# Review of a minibinder against the ribonuclease P protein component

The binder covered a surface of the target where an exposed strand and its following loop lay beside an arginine-rich helix. The target was the ribonuclease P protein component of an unclassified member of the Cyanobacteriota, and the binder was a 77-residue miniprotein. All structures and binding effects described here were computed, and none were measured.

Target sequence: MALPRFVRLKNRRLFKQVLQSGHALVSCPYYRLLAIKRPVSIDSAATAAPVQWGCIVSKKVSKRAPVRNRIKRQLRHVFRPYLVDSVTLNEYQALVCIARQAMADADSPPTADQLAWPLKRAVARLQDKTGPK

Starting binder: MKIISKEEAKELIKKSGPIDPKEEERLVNEAIKEAKKNGVPLPFQAYFYPEEGLAIFEMPSAFIILAKNKKPVLLFK

Modelled complex:
Amino acid sequence: MALPRFVRLKNRRLFKQVLQSGHALVSCPYYRLLAIKRPVSIDSAATAAPVQWGCIVSKKVSKRAPVRNRIKRQLRHVFRPYLVDSVTLNEYQALVCIARQAMADADSPPTADQLAWPLKRAVARLQDKTGPK
Amino acid sequence: MKIISKEEAKELIKKSGPIDPKEEERLVNEAIKEAKKNGVPLPFQAYFYPEEGLAIFEMPSAFIILAKNKKPVLLFK
């Protein structure tokens, strides 16, 4: 399941900004999710762009390009409902997902449910005013 | 491991804050090892309290608590 083009983070400046200044919305064994909030704007309704999402799978995770590409597809599949079918992450301008080495563990490959669970918990905390600050 | 109740862990996660990325990676890796050591399945979502030297790792069935200068604590939900 590929992500639609309108949610793909392609702007290098924005990508770098997320990496340098982003808040860790999710931190789990398989990935980090960094997020930046939308800038405060007088005309926010006219500039309500969709949230943009990108991912990084470095060679430290796997030296094999087919493995890195599979991991990217797994992460896109997990995030798609939250980026396309929901408004739960729309308070963020951009998100960058950084894979960790456990994503490539051949002995215990993560299931889609295992990848989704930490994201579900983080989203629940955003909707529940008692979550992390 | 019976130091903190699950109710106390739920209160602590309300106050988590930002953390240095190098320290985050170290603590995540330590929590993975602790979960494996105790046979508790992944995944988790992490919460960090760097001013208190504390991290909480919420799992479907349990919490793992790492505190500075203390042994890891495992609390079943």
């Amino acid at each position: 399941m590929a992500l639609p083009r309108f949610v793909r983070l392609k702007n290098r400046r924005l990508f770098k900004q997320v990496l340098q200044s982003g808040h860790a919305l999710v931190s789990c064994p398989y990935y980090r999710l960094l997020a930046i909030k939308r800038p405060v704007s007088i005309d926010s309704a006219a500039t309500a762009a969709p949230v943009q999402w990108g991912c990084i799978v470095s060679k430290k995770v796997s030296k094999r390009a087919p493995v890195r590409n599979r991991i990217k597809r797994q992460l896109r599949h997990v995030f798609r409902p939250y980026l396309v079918d929901s408004v739960t992450l729309n308070e963020y301008q951009a998100l960058v997902c950084i894979a960790r080495q456990a994503m490539a563990d051949a002995d215990s490959p993560p299931t889609a449910d295992q990848l989704a669970w930490p994201l579900k918990r983080a989203v629940a905390r955003l909707q529940d005013k008692t979550g992390p600050k | 491991m019976k130091i903190i109740s699950k109710e106390e862990a739920k209160e602590l996660i309300k106050k988590s804050g930002p953390i240095d990325p190098k320290e985050e990676e170290r603590l995540v890796n330590e929590a993975i090892k602790e979960a494996k050591k105790n046979g508790v399945p992944l995944p988790f979502q992490a919460y960090f309290y760097p001013e208190e030297g504390l991290a909480i790792f919420e799992m479907p069935s349990a919490f793992i608590i790492l505190a500075k200068n203390k042994k890891p604590v495992l609390l079943f939900k």

Each mutant was made from the working design, the best at that point, and compared with it. Mutations always refer to the binder.

## 1. E24N

Glu24, in the binder's second helix, hydrogen-bonded to target Ser27 and formed salt bridges with target Arg32 and Arg100. Predicted affinity following E24N fell sharply, and the mutant had no reliable bound pose. Asparagine, shorter and uncharged, probably could not hold the two arginines.

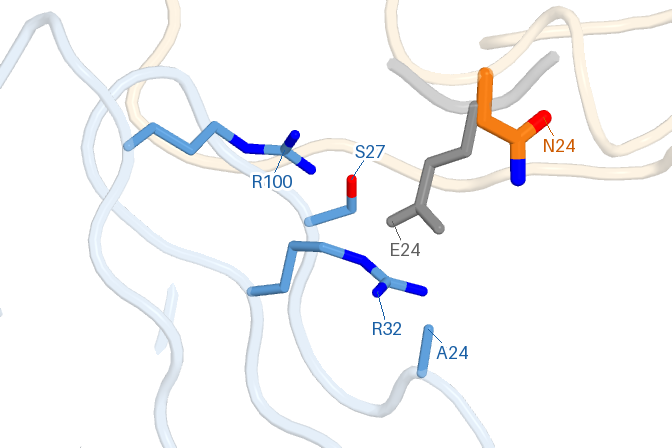
E24N overlaid on the earlier pose near target Ser27, Arg32 and Arg100, with the old side chain gray, the new one orange and target residues blue. Here and below, any dashes link polar atoms that lie close in one sampled model; the text follows the consensus of the predictions, so the two can differ.

## 2. F44L

Phe44, in the loop before the binder's first strand, packed against target Cys28 and Pro29. There was reason to expect that F44L made binding much weaker. No convincing complex emerged, suggesting that leucine's hydrophobicity could not substitute for a broad aromatic ring.

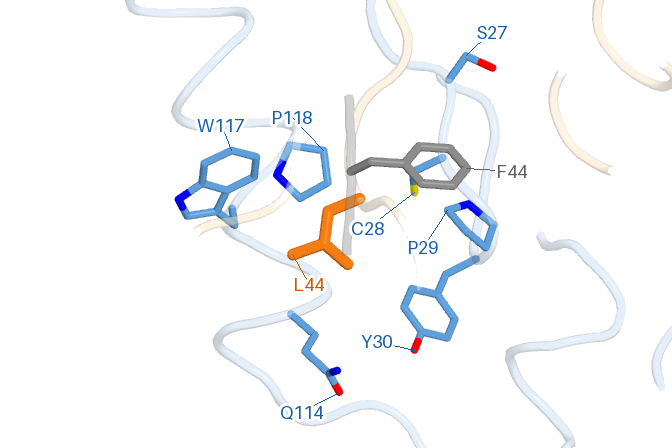
F44L with target Cys28, Pro29 and Trp117.

## 3. E24H+Y47G

Binder Glu24 bridged the two target arginines, while Tyr47, on the first strand, packed against and hydrogen-bonded to target Arg125. According to the structural model, E24H+Y47G greatly decreased binding. The pose became uncertain, and either the lost charge or the lost ring could have been responsible.

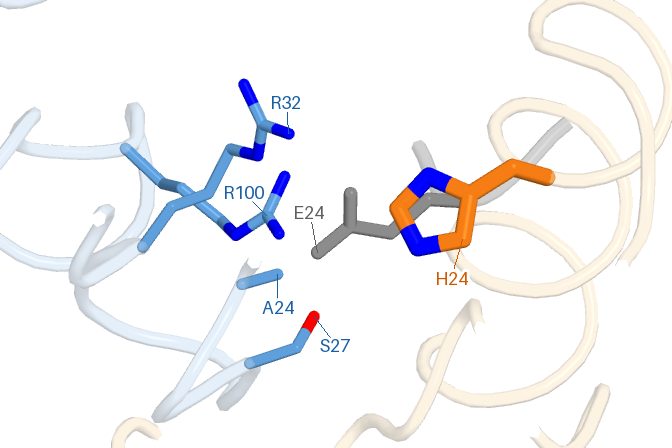
E24H overlaid on the earlier pose near target Ser27, Arg32 and Arg100.

## 4. V28W

Val28, in the binder's second helix, rested against target Arg100. The predicted effect of V28W on binding was strongly negative. The mutant could not be placed with confidence, perhaps because tryptophan was too large for a site suited to a compact side chain.

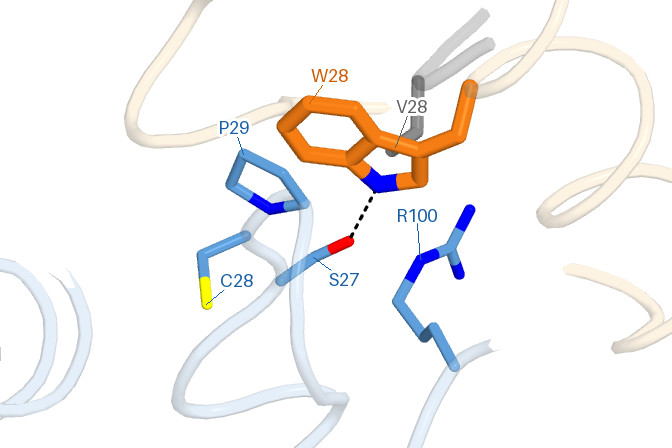
V28W with target Cys28, Pro29 and Arg100.

## 5. E24Q

Binder Glu24 engaged target Ser27, Arg32 and Arg100. Binding was modelled for E24Q, which hurt it severely and left no dependable pose. Glutamine keeps glutamate's length and can still hydrogen-bond, so the negative charge appeared to be what mattered.

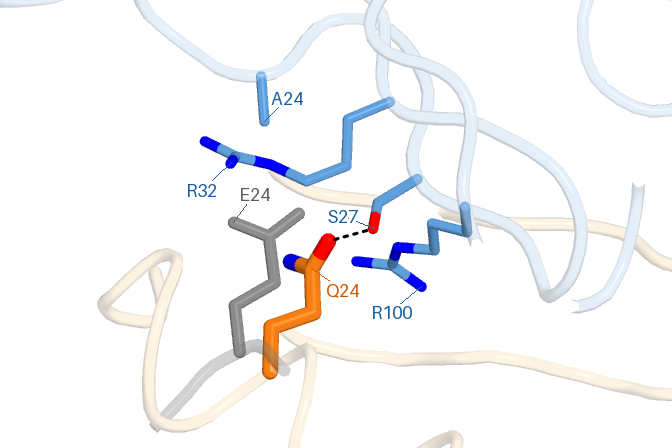
E24Q with target Ser27, Arg32 and Arg100.

## 6. V28E

Binder Val28 made a nonpolar contact with target Arg100. Computed affinity following V28E dropped steeply. Glu28 formed a salt bridge with Arg100, but binder Glu24 lost its own, and binder Ile32 and Leu42 came away from target Pro29. The new acid seemingly competed for the arginine and disturbed the nearby packing.

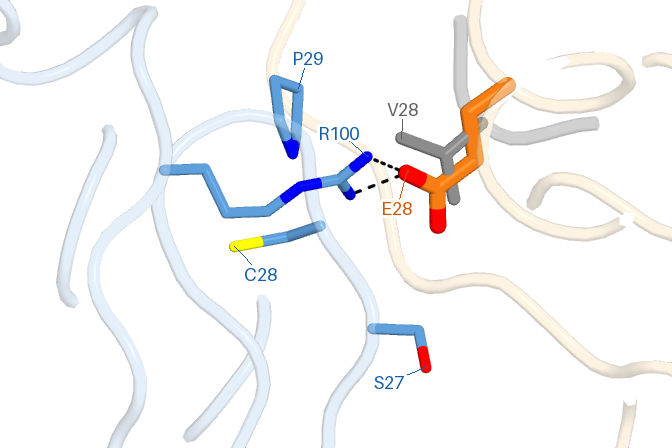
V28E with target Pro29 and Arg100.

## 7. E25D+E58L

Glu25, in the binder's second helix, only grazed target Arg100. Glu58, on the second strand, packed against target Trp117 and Arg121 and formed salt bridges with Arg121 and Arg125. E25D+E58L was expected to make binding far weaker.

Asp25 paired with Arg100, and binder Lys36 with target Asp105. Leu58 kept the packing but lost both salt bridges, and binder Pro43 left Trp117. Removing an acid beside the basic helix was a plausible cause, although neither mutation was tested alone.

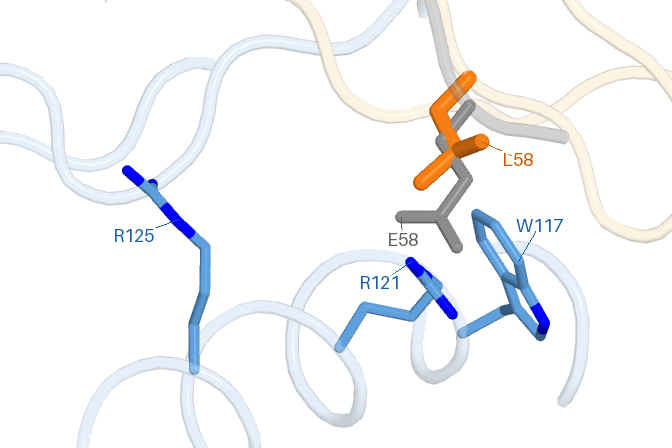
E58L with target Trp117, Arg121 and Arg125.

## 8. E24A+L42M

Binder Glu24 paired with target Arg32 and Arg100, while the loop residue Leu42 packed on target Pro29 and made a backbone hydrogen bond to target Gln114. In the structural model, E24A+L42M reduced binding drastically, with no trustworthy pose. Given the earlier mutants, losing Glu24 could have sufficed, so little was learned about Met42.

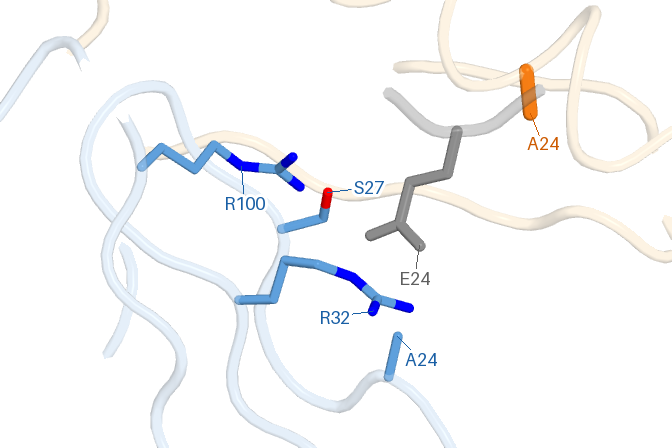
E24A overlaid on the earlier pose near target Ser27, Arg32 and Arg100.

## 9. M59F

Met59, on the binder's second strand, made only glancing contact with target Trp117. The predicted effect of M59F on binding was positive, and this mutant became the working design. Phe59 touched Trp117 just as lightly, so the contacts did not explain the gain. Better packing within the binder was one possibility.

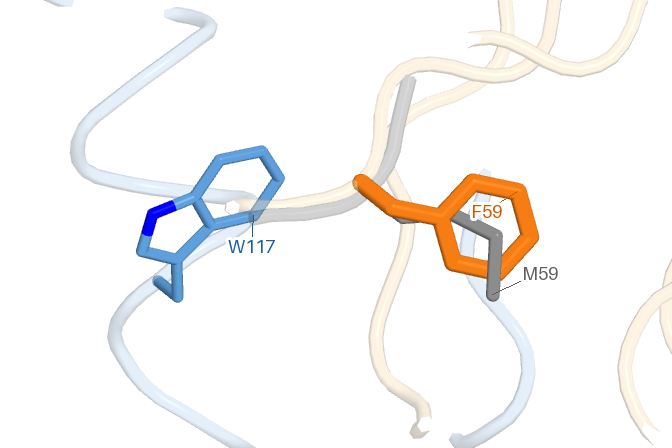
M59F with target Trp117.

## 10. E51K

Glu51 lay in a binder loop without lasting contact with the target. Binding was computed for E51K, which neither helped nor hurt appreciably, and the mutation was not kept. Lys51 also stayed clear of the target, probably too far away for the charge reversal to matter.

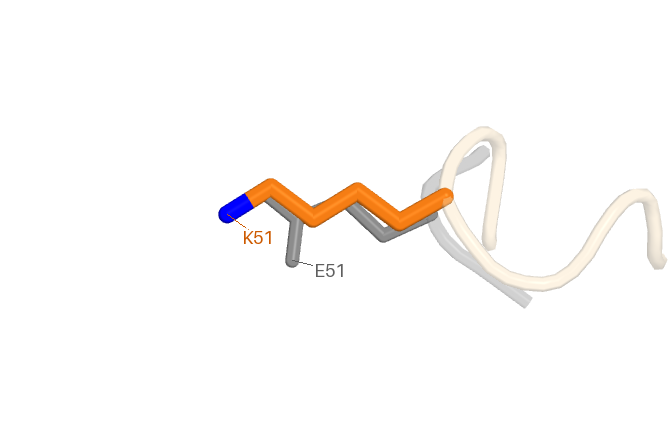
E51K, with no target residue close enough to draw.

## 11. F44G

Binder Phe44 lay against target Cys28 and Pro29. Predicted affinity following F44G decreased greatly. Gly44 merely brushed the surrounding target residues, and new packing of binder Leu42 and Pro43 on target Tyr30 did not compensate. As with leucine, the ring's missing bulk was the likely cause.

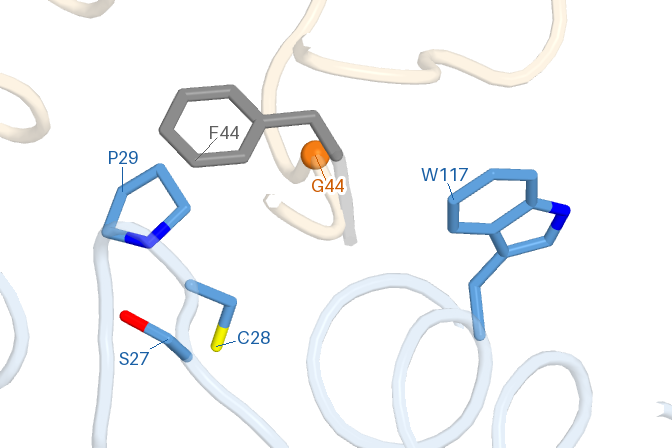
F44G with target Cys28, Pro29 and Trp117.

## 12. E58P

In the working design, binder Glu58 packed on target Trp117 and Arg121 and formed a salt bridge with the latter. There was reason to expect much weaker binding with E58P. No reliable pose was found. Proline removed the charge and, lacking a backbone amide hydrogen, may also have disrupted the strand.

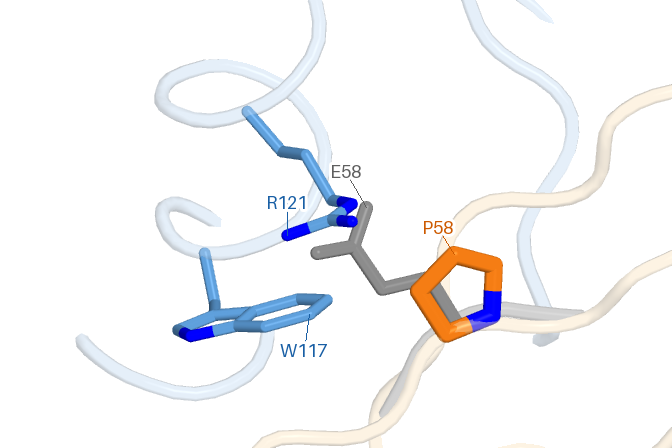
E58P with target Trp117 and Arg121.

## 13. E25R

Binder Glu25 sat at the fringe of target Arg100. According to the structural model, E25R left binding essentially unaffected, and it was not carried forward. Arg25 was equally marginal in its contact, which probably explained why a positive charge was tolerated next to Glu24.

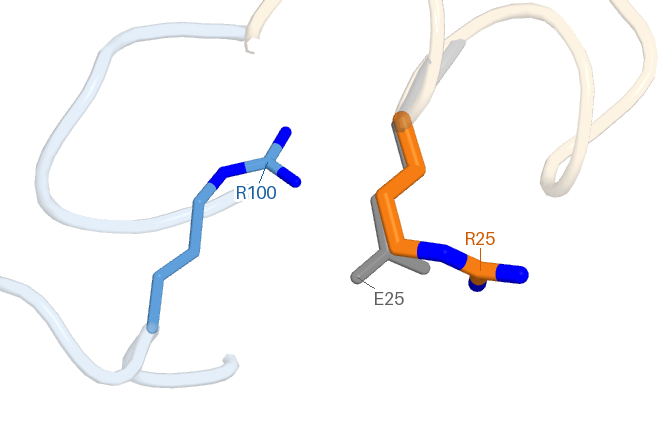
E25R with target Arg100.

## 14. E25R+E58K

Binder Glu25 skimmed target Arg100, while Glu58 lay on target Trp117 and paired with target Arg121. The computed effect of E25R+E58K was strongly negative, and the pose was uncertain. Since E25R alone had been neutral, the loss pointed to Lys58, which presumably replaced attraction to Arg121 with repulsion.

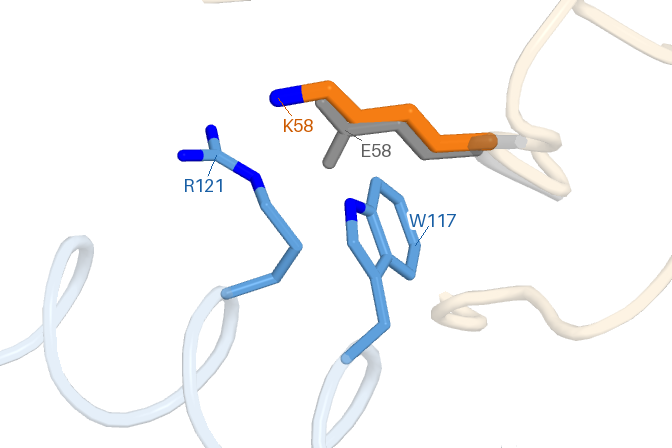
E58K overlaid on the earlier pose near target Trp117 and Arg121.

## 15. Q45R

Gln45, on the binder's first strand, hydrogen-bonded to the backbone of target Leu25 and Ser27 and packed against target Val26, Pro118 and Arg121. Binding was modelled for Q45R, which hurt it badly. No credible complex formed, probably because a long, positive side chain suited neither the confined space nor the nearby target arginines.

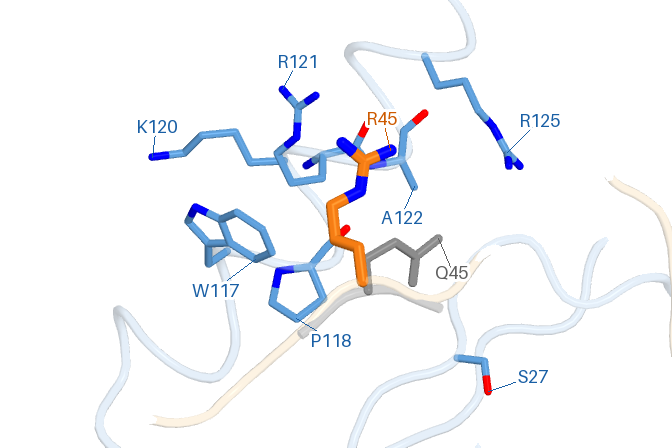
Q45R overlaid on the earlier pose near target Ser27, Pro118, Arg121 and Arg125.

## 16. P21R

Pro21, in the binder's second helix, lightly touched target Arg32. Predicted affinity following P21R was roughly maintained, and the working design stayed the same. Arg21 packed on target Leu19 and hydrogen-bonded to its backbone, but also brought a positive charge close to Arg32. The two effects may have cancelled.

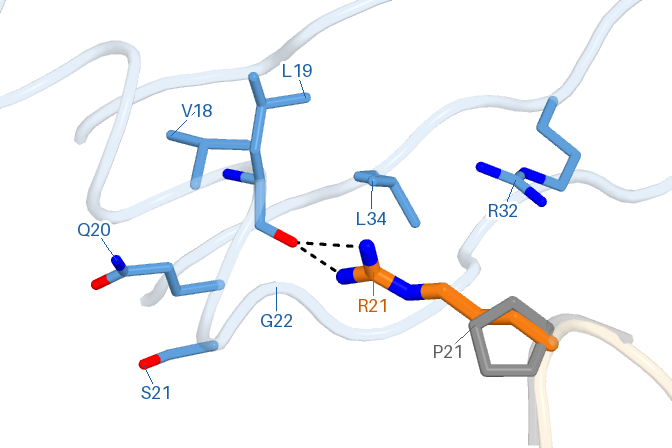
P21R with target Leu19 and Arg32.

## 17. Q45D+Y49L

Binder Gln45 bonded to the backbone of target Leu25 and Ser27, while Tyr49, further along the first strand, had no persistent target contact. There was reason to expect that Q45D+Y49L made binding stronger, and both mutations joined M59F in the working design.

Asp45 kept the contacts with target Val26 and Ser27, gave up those with Leu25, Pro118 and Arg121, and formed salt bridges with Arg125 and Lys133. Leu49 stayed off the interface. Elsewhere, binder Pro21 packed on target Arg32, Leu42 reached target Tyr30 and Tyr47 regained its hydrogen bond to Arg125. Binder Phe48 lost its packing on Ser27, as did Glu58 on Arg121. An acid suited this basic patch, but the gain could not be assigned to either mutation.

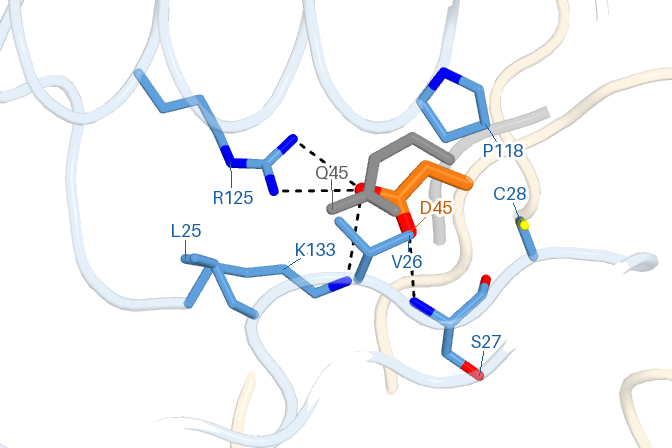
Q45D with target Val26, Ser27, Arg125 and Lys133.

## 18. D45Q+F76E

Binder Asp45 paired with target Arg125 and Lys133, while Phe76, on the fourth strand, made no stable target contact. According to the structural model, D45Q+F76E left binding about the same, and it was not adopted.

Gln45 recovered its earlier hydrogen bonds and packing, binder Phe48 returned to target Ser27, and Glu76 remained off the interface. The Asp45 salt bridges therefore seemed dispensable. Leu49 may have contributed to the previous gain, or Glu76 may have masked a loss here.

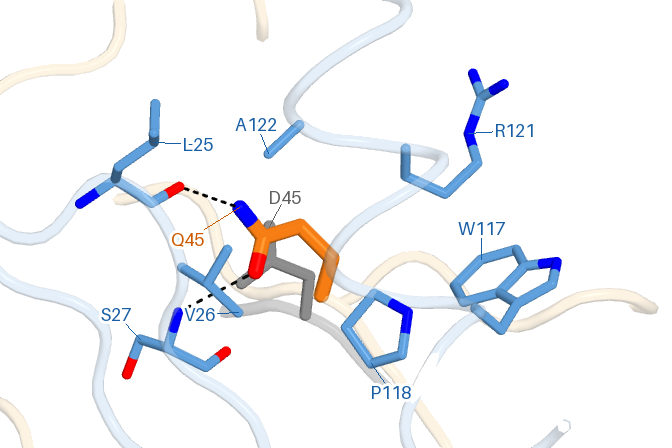
D45Q with target Leu25, Val26, Ser27, Pro118 and Arg121.

## 19. P21A+F44G

Binder Pro21 now packed against target Arg32, and Phe44 against target Cys28 and Pro29. The predicted effect of P21A+F44G was strongly negative.

Both new residues made only faint contact. Binder Leu42 lost its hydrogen bond to target Gln114 and Pro43 left target Pro118, and a few new contacts, including binder Lys36 with target Asp105, did not make up for the losses. F44G alone had already been costly, making it the likelier cause.

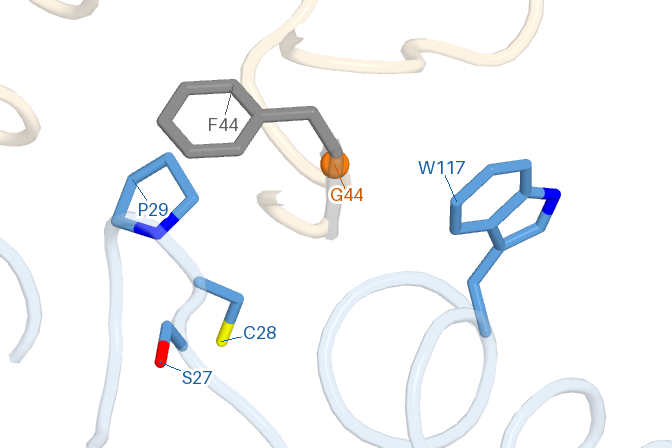
F44G with target Cys28, Pro29 and Trp117.

## The final design and what the target wants

The best design carried Q45D+Y49L+M59F. It was predicted to bind better than the starting binder, with a confidently modelled interface.

Final binder: MKIISKEEAKELIKKSGPIDPKEEERLVNEAIKEAKKNGVPLPFDAYFLPEEGLAIFEFPSAFIILAKNKKPVLLFK

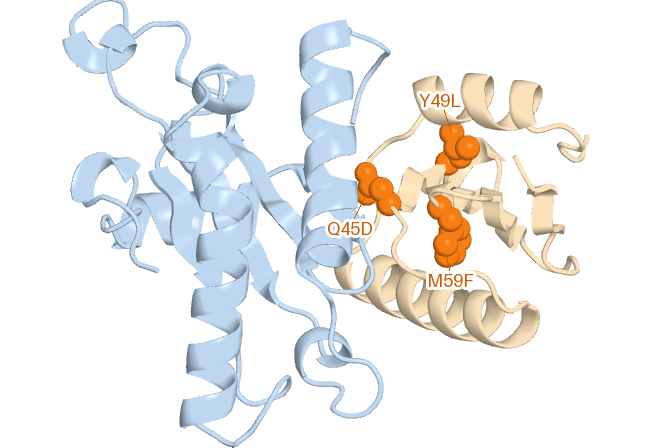
The final complex, with the target pale blue, the binder pale orange and side chains that differ from the start as orange spheres.

The predictions favored a binder that paired its backbone with target Ser27 through Ala46 and held the basic residues on either side with acids. Glu24 served target Arg32 and Arg100, Glu58 served target Arg121, and every mutant replacing either fared much worse. Binder position 45 accepted aspartate or glutamine, both able to hydrogen-bond to the target strand.

They also favored an aromatic ring at binder position 44 against target Cys28 and Pro29, and a compact nonpolar residue at 28 against target Arg100. Binder Ile32, Leu42, Pro43, Tyr47 and Pro60 completed the packing, though none was mutated alone. Phe59 helped for reasons the contacts did not reveal, and binder positions 21, 25 and 51 tolerated a positive charge.

The changes to avoid, by these predictions, were neutralizing Glu24 or Glu58, shrinking Phe44, placing tryptophan or another acid at binder position 28, and putting a positive charge at 45 or 58.